Engineer: The target is the biogenesis AIM24 protein from Streptomycetaceae: MIEELGDRWLIRLRGNPVLAVRRTEAALSVTFADEVVLTIAGPALLTEGPATAPGAAAVTGDGWGRLVGSTVLSAVAFKSGALRLVFSTGHHLNVGGAEPGTEASLQKPGVFCWSCRPGGSAMEILGAGD

The starting minibinder is: QSINFFFASKEERRDLFLELFKKRDIKDDDELEKAVFEEYPSLSEDERYYIFSVFYNFFQELKKQGLSPEFLQ

Predicted complex (target, then binder):
Amino acid sequence: MIEELGDRWLIRLRGNPVLAVRRTEAALSVTFADEVVLTIAGPALLTEGPATAPGAAAVTGDGWGRLVGSTVLSAVAFKSGALRLVFSTGHHLNVGGAEPGTEASLQKPGVFCWSCRPGGSAMEILGAGD
Amino acid sequence: QSINFFFASKEERRDLFLELFKKRDIKDDDELEKAVFEEYPSLSEDERYYIFSVFYNFFQELKKQGLSPEFLQ
């Protein structure tokens, strides 16, 4: 499930569908199949295509709902504290890194929990650790 | 000159996918990702993931139709 590299963890979520996107006053949550949940308190950037591409536009408001029914293609947690997800729709989600105040977690209960807050990130492997 | 993929039509992108699929004898999603990254070494990681997302959708369509290229339109 989790493969550690020098600067990042690879999180094997490919093919896992997005079931719901929920926004509350305090946080944004993205629920995936298999009890996987992403929770973000603070800034997150969702773009149609690469964030660095010319003309890349941030997705706002109701546009996050476009992720429902898509699947994860890539999930990478950088040891710097950033998280990047790429979806089958071509959307890229970037969370954390140098942005102050962002707290986030990506977890599958009993298997792994990645989290970040100002000052760093952590990966806990609780289950098989694959 | 820039990479033509970003200006290519859907039909041209599908043809690029089919060429790569046959050339690399791609059997699964992980092999497709590797093939895209090796075929476009001068592009950024983000750009290669975008190409992968486009090719991934063509590949899923092949799988639904029994992995035959003639099922792609």
């Amino acid at each position: 499930m989790i493969e550690e590299l020098g600067d990042r963890w690879l999180i094997r979520l490919r093919g896992n569908p997005v079931l719901a996107v929920r926004r509350t006053e305090a946080a944004l949550s993205v629920t995936f199949a298999d009890e996987v949940v992403l929770t973000i308190a603070g800034p997150a950037l969702l773009t149609e295509g690469p964030a660095t591409a010319p003309g890349a536009a941030a997705v706002t408001g109701d546009g996050w709902g476009r992720l429902v029914g898509s699947t994860v293609l890539s999930a990478v947690a950088f040891k710097s504290g950033a998280l990047r997800l790429v979806f089958s729709t071509g959307h890229h989600l970037n969370v954390g890194g140098a942005e102050p105040g962002t707290e986030a977690s990506l977890q599958k209960p009993g298997v792994f929990c990645w989290s970040c807050r100002p000052g760093g990130s952590a990966m806990e492997i609780l289950g098989a650790g694959d | 000159q820039s990479i033509n993929f970003f200006f290519a039509s859907k039909e041209e992108r599908r043809d690029l996918f089919l060429e790569l699929f046959k050339k690399r004898d791609i059997k699964d999603d992980d092999e497709l990702e590797k093939a895209v990254f090796e075929e476009y070494p001068s592009l950024s990681e983000d750009e290669r993931y975008y190409i992968f997302s486009v090719f991934y959708n063509f590949f899923q369509e092949l799988k639904k139709q029994g992995l035959s290229p003639e099922f792609l339109q």

Where do they meet?

Analyst: The binder's second helix offers acidic side chains to target loop residues Arg12 and Arg14. Its third helix meets target Pro50 and strand residues including Arg8, Leu73, Arg84 and Val86. Every structure and outcome here is computed, with no measurements behind it.

Engineer: What do the binder substitutions D28T, K34E and Y49L do?

Analyst: They are predicted to strengthen binding greatly, giving a new incumbent, the design to beat. In helix 3, Leu49 keeps tyrosine's contacts with target Arg84 and Val86 but drops Ser74. Positions 28 and 34 make no lasting contact before or after. A compact hydrophobic side chain may fit better, though the trial doesn't isolate it.

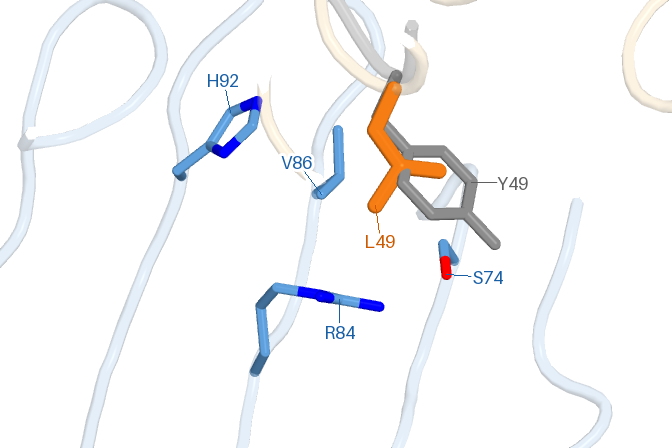
Y49L beside target Ser74, Arg84 and Val86, with the old side chain gray, the new orange and the target's residues blue. Dashes in these pictures mark polar contacts in a single prediction; the text follows the consensus of the predictions, so the two can differ.

Engineer: And F6E, K10R, T28N and L49E?

Analyst: The predicted effect is strongly negative, with no reliable placement of the binder. Its loop residue Phe6 rests against target Pro50 and Ala53, and its Leu49 against Val86, nonpolar surfaces that probably disfavor charge.

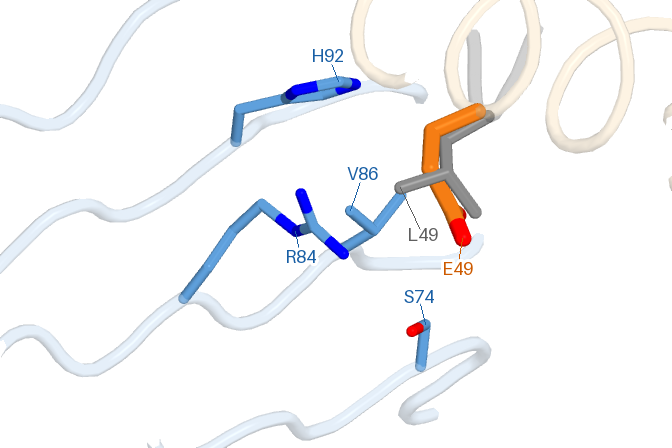
L49E overlaid on the incumbent's pose, near target Arg84 and Val86.

Engineer: What about F6L, D30E, E33A and Y56S?

Analyst: That variant is predicted to bind far worse, and its pose is uncertain. Alanine cannot keep binder Glu33's salt bridge to target Arg14, and serine lacks the ring that binder Tyr56 lays against target Leu73.

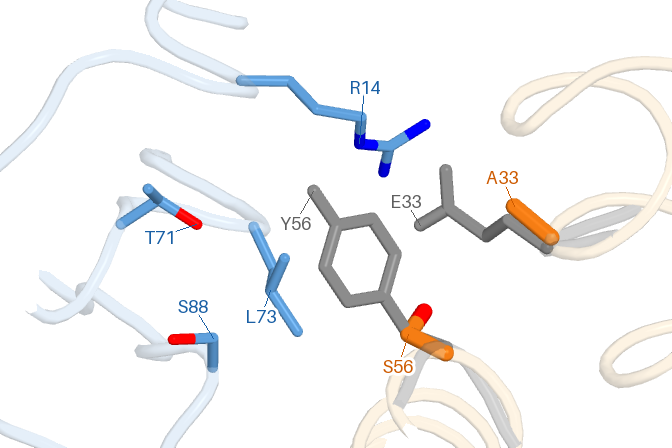
Y56S and E33A overlaid near target Arg14, Leu73 and Ser88.

Engineer: How do D29W, D46M, Y50H and N57K fare?

Analyst: They are predicted to destabilize the complex severely, leaving the new contacts unclear. One plausible cost is the salt bridge from binder Asp46, in helix 3, to target Arg84. Binder Tyr50's packing against target Pro50 may also suffer.

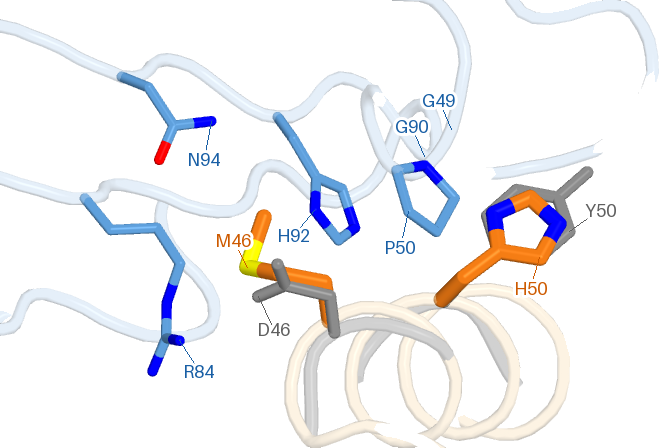
D46M and Y50H overlaid near target Pro50, Arg84 and Gly90.

Engineer: And F6H, D29R, D30A and E33I?

Analyst: Binding is predicted to weaken sharply, with no dependable pose. Three binder acids near target Arg14 disappear, and the added arginine could repel it.

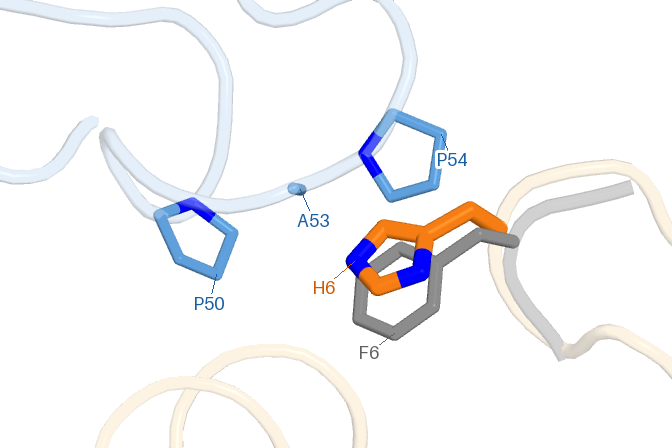
F6H overlaid near target Pro50, Ala53 and Pro54.

Engineer: What comes of R24Y, E39A, R48Q and Q73N?

Analyst: The predicted effect is positive, and all four join the incumbent. In helix 3, Arg48 has no regular partner, whereas Gln48 hydrogen-bonds to target Arg8, perhaps helped by removing a like charge. The other three positions stay off the interface. The binder also shifts: its Phe6 gains target Thr52 and Pro54, while its Glu45 loses Arg8 and its Tyr50 loses Gly49 and Gly90. No single substitution can take the credit.

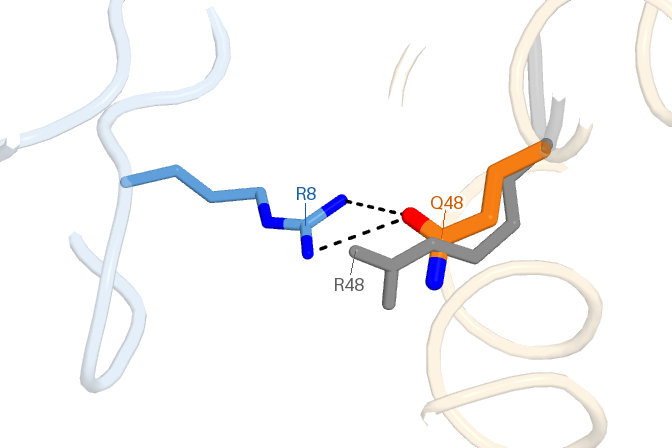
R48Q beside target Arg8, with the old binder overlaid on the new pose.

Engineer: What about F6V, F37H, F52P and Y56F?

Analyst: They are predicted to weaken binding greatly, and no clear pose emerges. Proline may disrupt helix 3 where binder Phe52 meets target Arg14 and Ser74. Histidine brings polarity where binder Phe37, in helix 2, covers target Arg8, Leu10 and Val76.

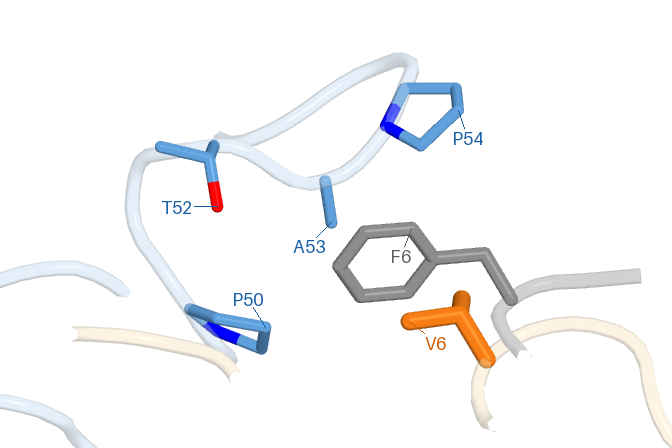
F6V overlaid near target Pro50, Thr52, Ala53 and Pro54.

Engineer: And S44K, Q48E and F52W?

Analyst: The variant is predicted to bind much worse, with unresolved geometry. Tryptophan may be too bulky beside target Arg14 and Ser74. Glutamate might seem a good replacement for glutamine beside target Arg8, so the contacts don't fully explain this.

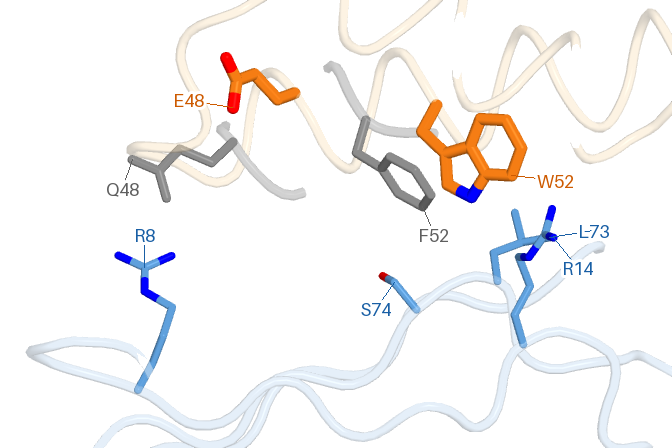
F52W and Q48E with target Arg8, Arg14 and Ser74.

Engineer: How about F7W, D29E and E45L?

Analyst: The predicted effect is large and negative. Binder positions 7 and 29 still touch target Pro54 and Arg14, respectively. In helix 3, Leu45 keeps target Phe78 and Arg84 and adds Val76, but forfeits glutamate's salt bridge to Arg84. Binder Asp46 also trades target Pro50 and an Ala51 backbone hydrogen bond for a bond to Asn94. The gains apparently cannot repay the losses.

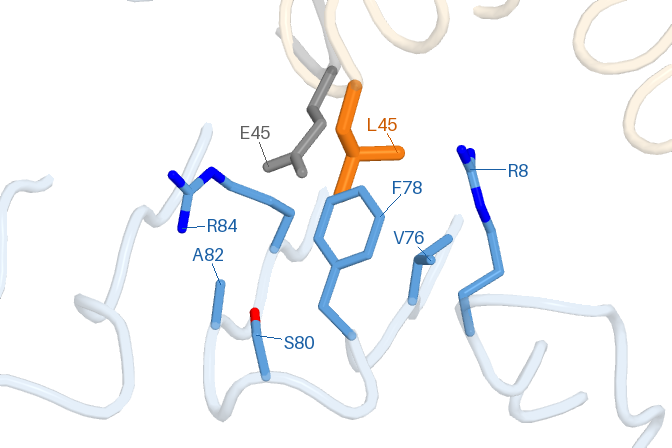
E45L among target Val76, Phe78 and Arg84.

Engineer: What do E33R, F37W and D46Q do?

Analyst: They are predicted to destabilize the complex greatly, and placement is doubtful. Binder Glu33 pairs with target Arg12 and Arg14, so reversing its charge probably brings repulsion. Glutamine also removes the charge facing target Arg84.

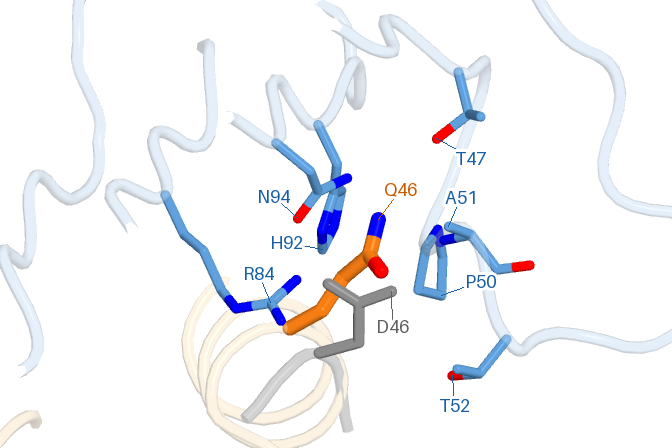
D46Q overlaid near target Ala51, Thr52 and Arg84.

Engineer: And E34D, F37W and L49A?

Analyst: This design is predicted to bind far worse, without a settled pose. In the incumbent, Glu34 now reaches target Leu10 and Arg12, and aspartate may fall short. Alanine likely leaves a gap over target Val86, while tryptophan could crowd Leu10 and Val76.

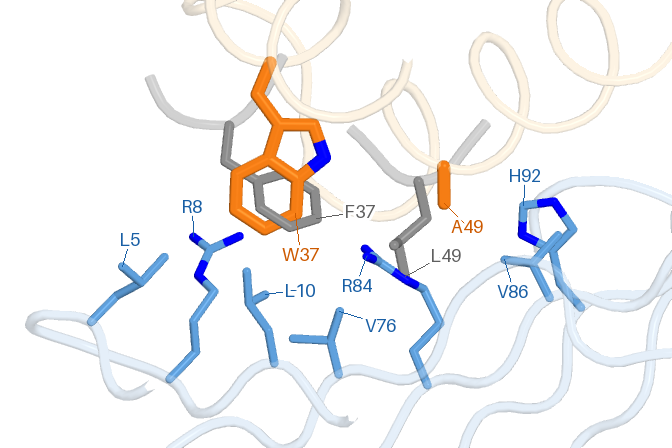
F37W and L49A with target Leu10, Val76, Arg84 and Val86.

Engineer: What about F6W, D29E, D30P and Y50N?

Analyst: Their predicted effect is strongly negative, and the new contacts are unknown. Proline removes binder Asp30's salt bridges to target Arg12 and Arg14, and asparagine probably covers target Pro50 less well than tyrosine.

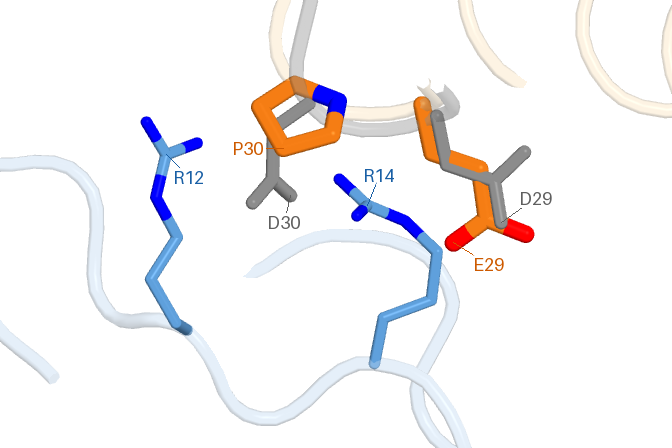
D30P and D29E overlaid near target Arg12 and Arg14.

Engineer: How does the trial with F6Y, E45Q, E47R and F52Y go?

Analyst: Binding is predicted to weaken greatly, with no trustworthy arrangement. Both rings survive, but their added hydroxyls may fit poorly. Helix 3 also loses two acids, including a partner of target Arg84.

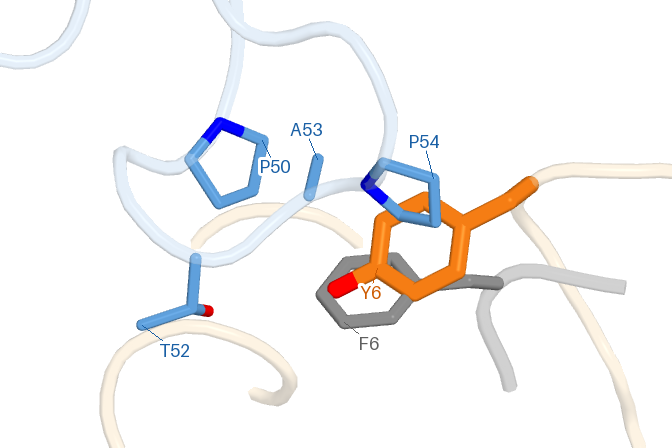
F6Y beside target Pro50, Thr52, Ala53 and Pro54.

Engineer: And D29E, D30S and L49Y?

Analyst: These are predicted to destabilize the complex badly, leaving its geometry uncertain. Serine cannot form salt bridges with target Arg12 and Arg14. The result also fits a preference for leucine over tyrosine against target Arg84 and Val86, without proving it.

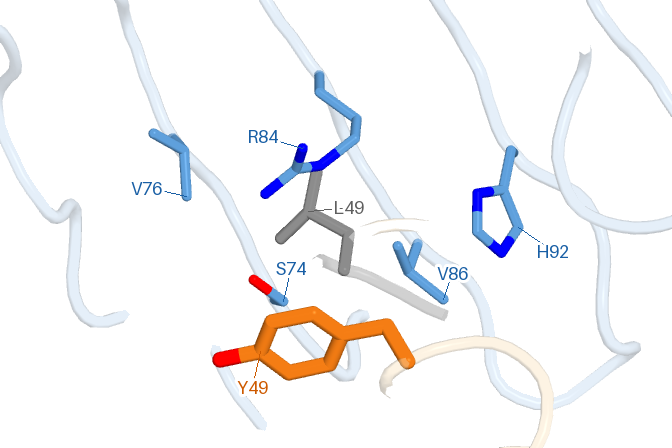
L49Y among target Ser74, Arg84 and Val86.

Engineer: What follows from F6M, F37T and E47R?

Analyst: The variant is predicted to bind worse, and its pose shifts. Binder Met6 retains only Pro50 of the target loop, and binder Thr37 loses phenylalanine's hold on target Arg8, Leu10 and Val76. Position 47 goes from grazing target Thr52 to lying against Pro50, apparently too little compensation for the lost rings.

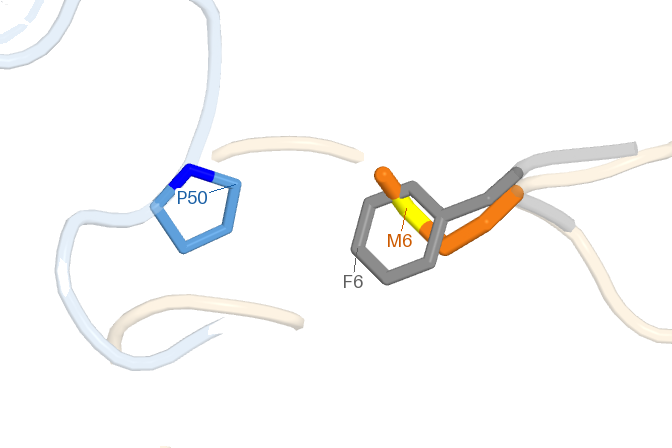
F6M beside target Pro50, with the old binder overlaid on the new pose.

Engineer: How about D29I, E33N, E34D and D46I?

Analyst: The predicted effect is heavily negative, with no convincing pose. The binder sheds charge near target Arg12 and Arg14. Isoleucine also lacks the carboxylate of binder Asp46, a residue that pairs with target Arg84 and hydrogen-bonds to the backbone of Ala51 and Thr52.

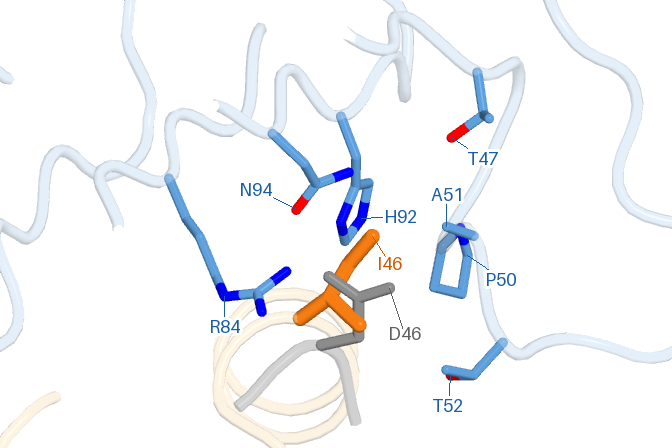
D46I overlaid near target Ala51, Thr52 and Arg84.

Engineer: And E34N, E45I and D46H?

Analyst: They are predicted to weaken binding drastically, and the binder cannot be placed reliably. Each removes an acid paired with target Arg12 or Arg84, which is the likely cost.

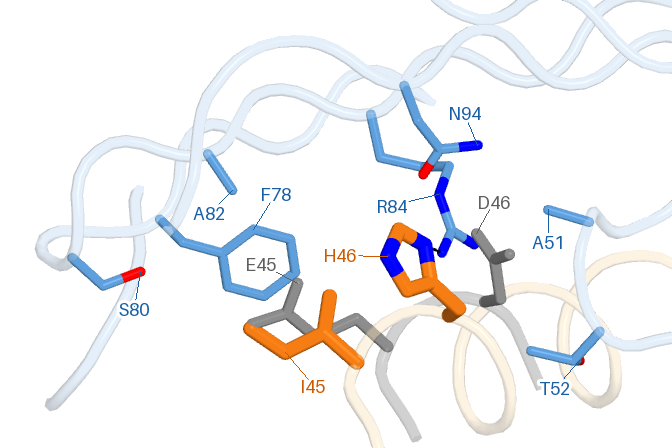
D46H and E45I with target Thr52, Phe78 and Arg84.

Engineer: Which design is best overall?

Analyst: The incumbent carrying R24Y, D28T, K34E, E39A, R48Q, Y49L and Q73N is predicted to bind far better than the start, with a confidently modelled interface: QSINFFFASKEERRDLFLELFKKYDIKTDDELEEAVFEAYPSLSEDEQLYIFSVFYNFFQELKKQGLSPEFLN

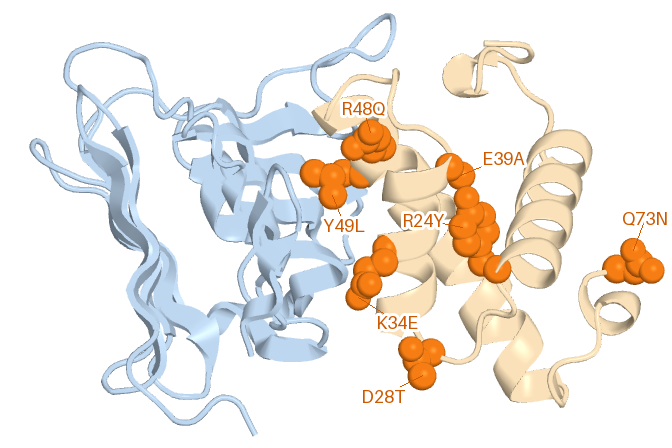
The final complex, with the target pale blue, the binder pale orange and substituted side chains as orange spheres.

Engineer: What does this target want from a binder?

Analyst: The predictions favor acids facing its arginines: binder Asp30, Glu33 and Glu34 at the target's Arg12 and Arg14 patch, and binder Glu45 and Asp46 at target Arg84. Neutral binder Gln48 supplies a hydrogen bond to target Arg8.

They also favor closely fitted hydrophobic groups: binder Phe6 on the target loop from Pro50 to Pro54, Phe37 over target Leu10 and Val76, Leu49 at target Val86, and the rings of binder Tyr50, Phe52 and Tyr56 against target Pro50, Arg14 and Leu73.

They disfavor combinations that remove those acids, put proline in the contacting helices, or shrink, enlarge or charge the hydrophobic anchors. Because the substitutions always come in groups, each preference remains an inference.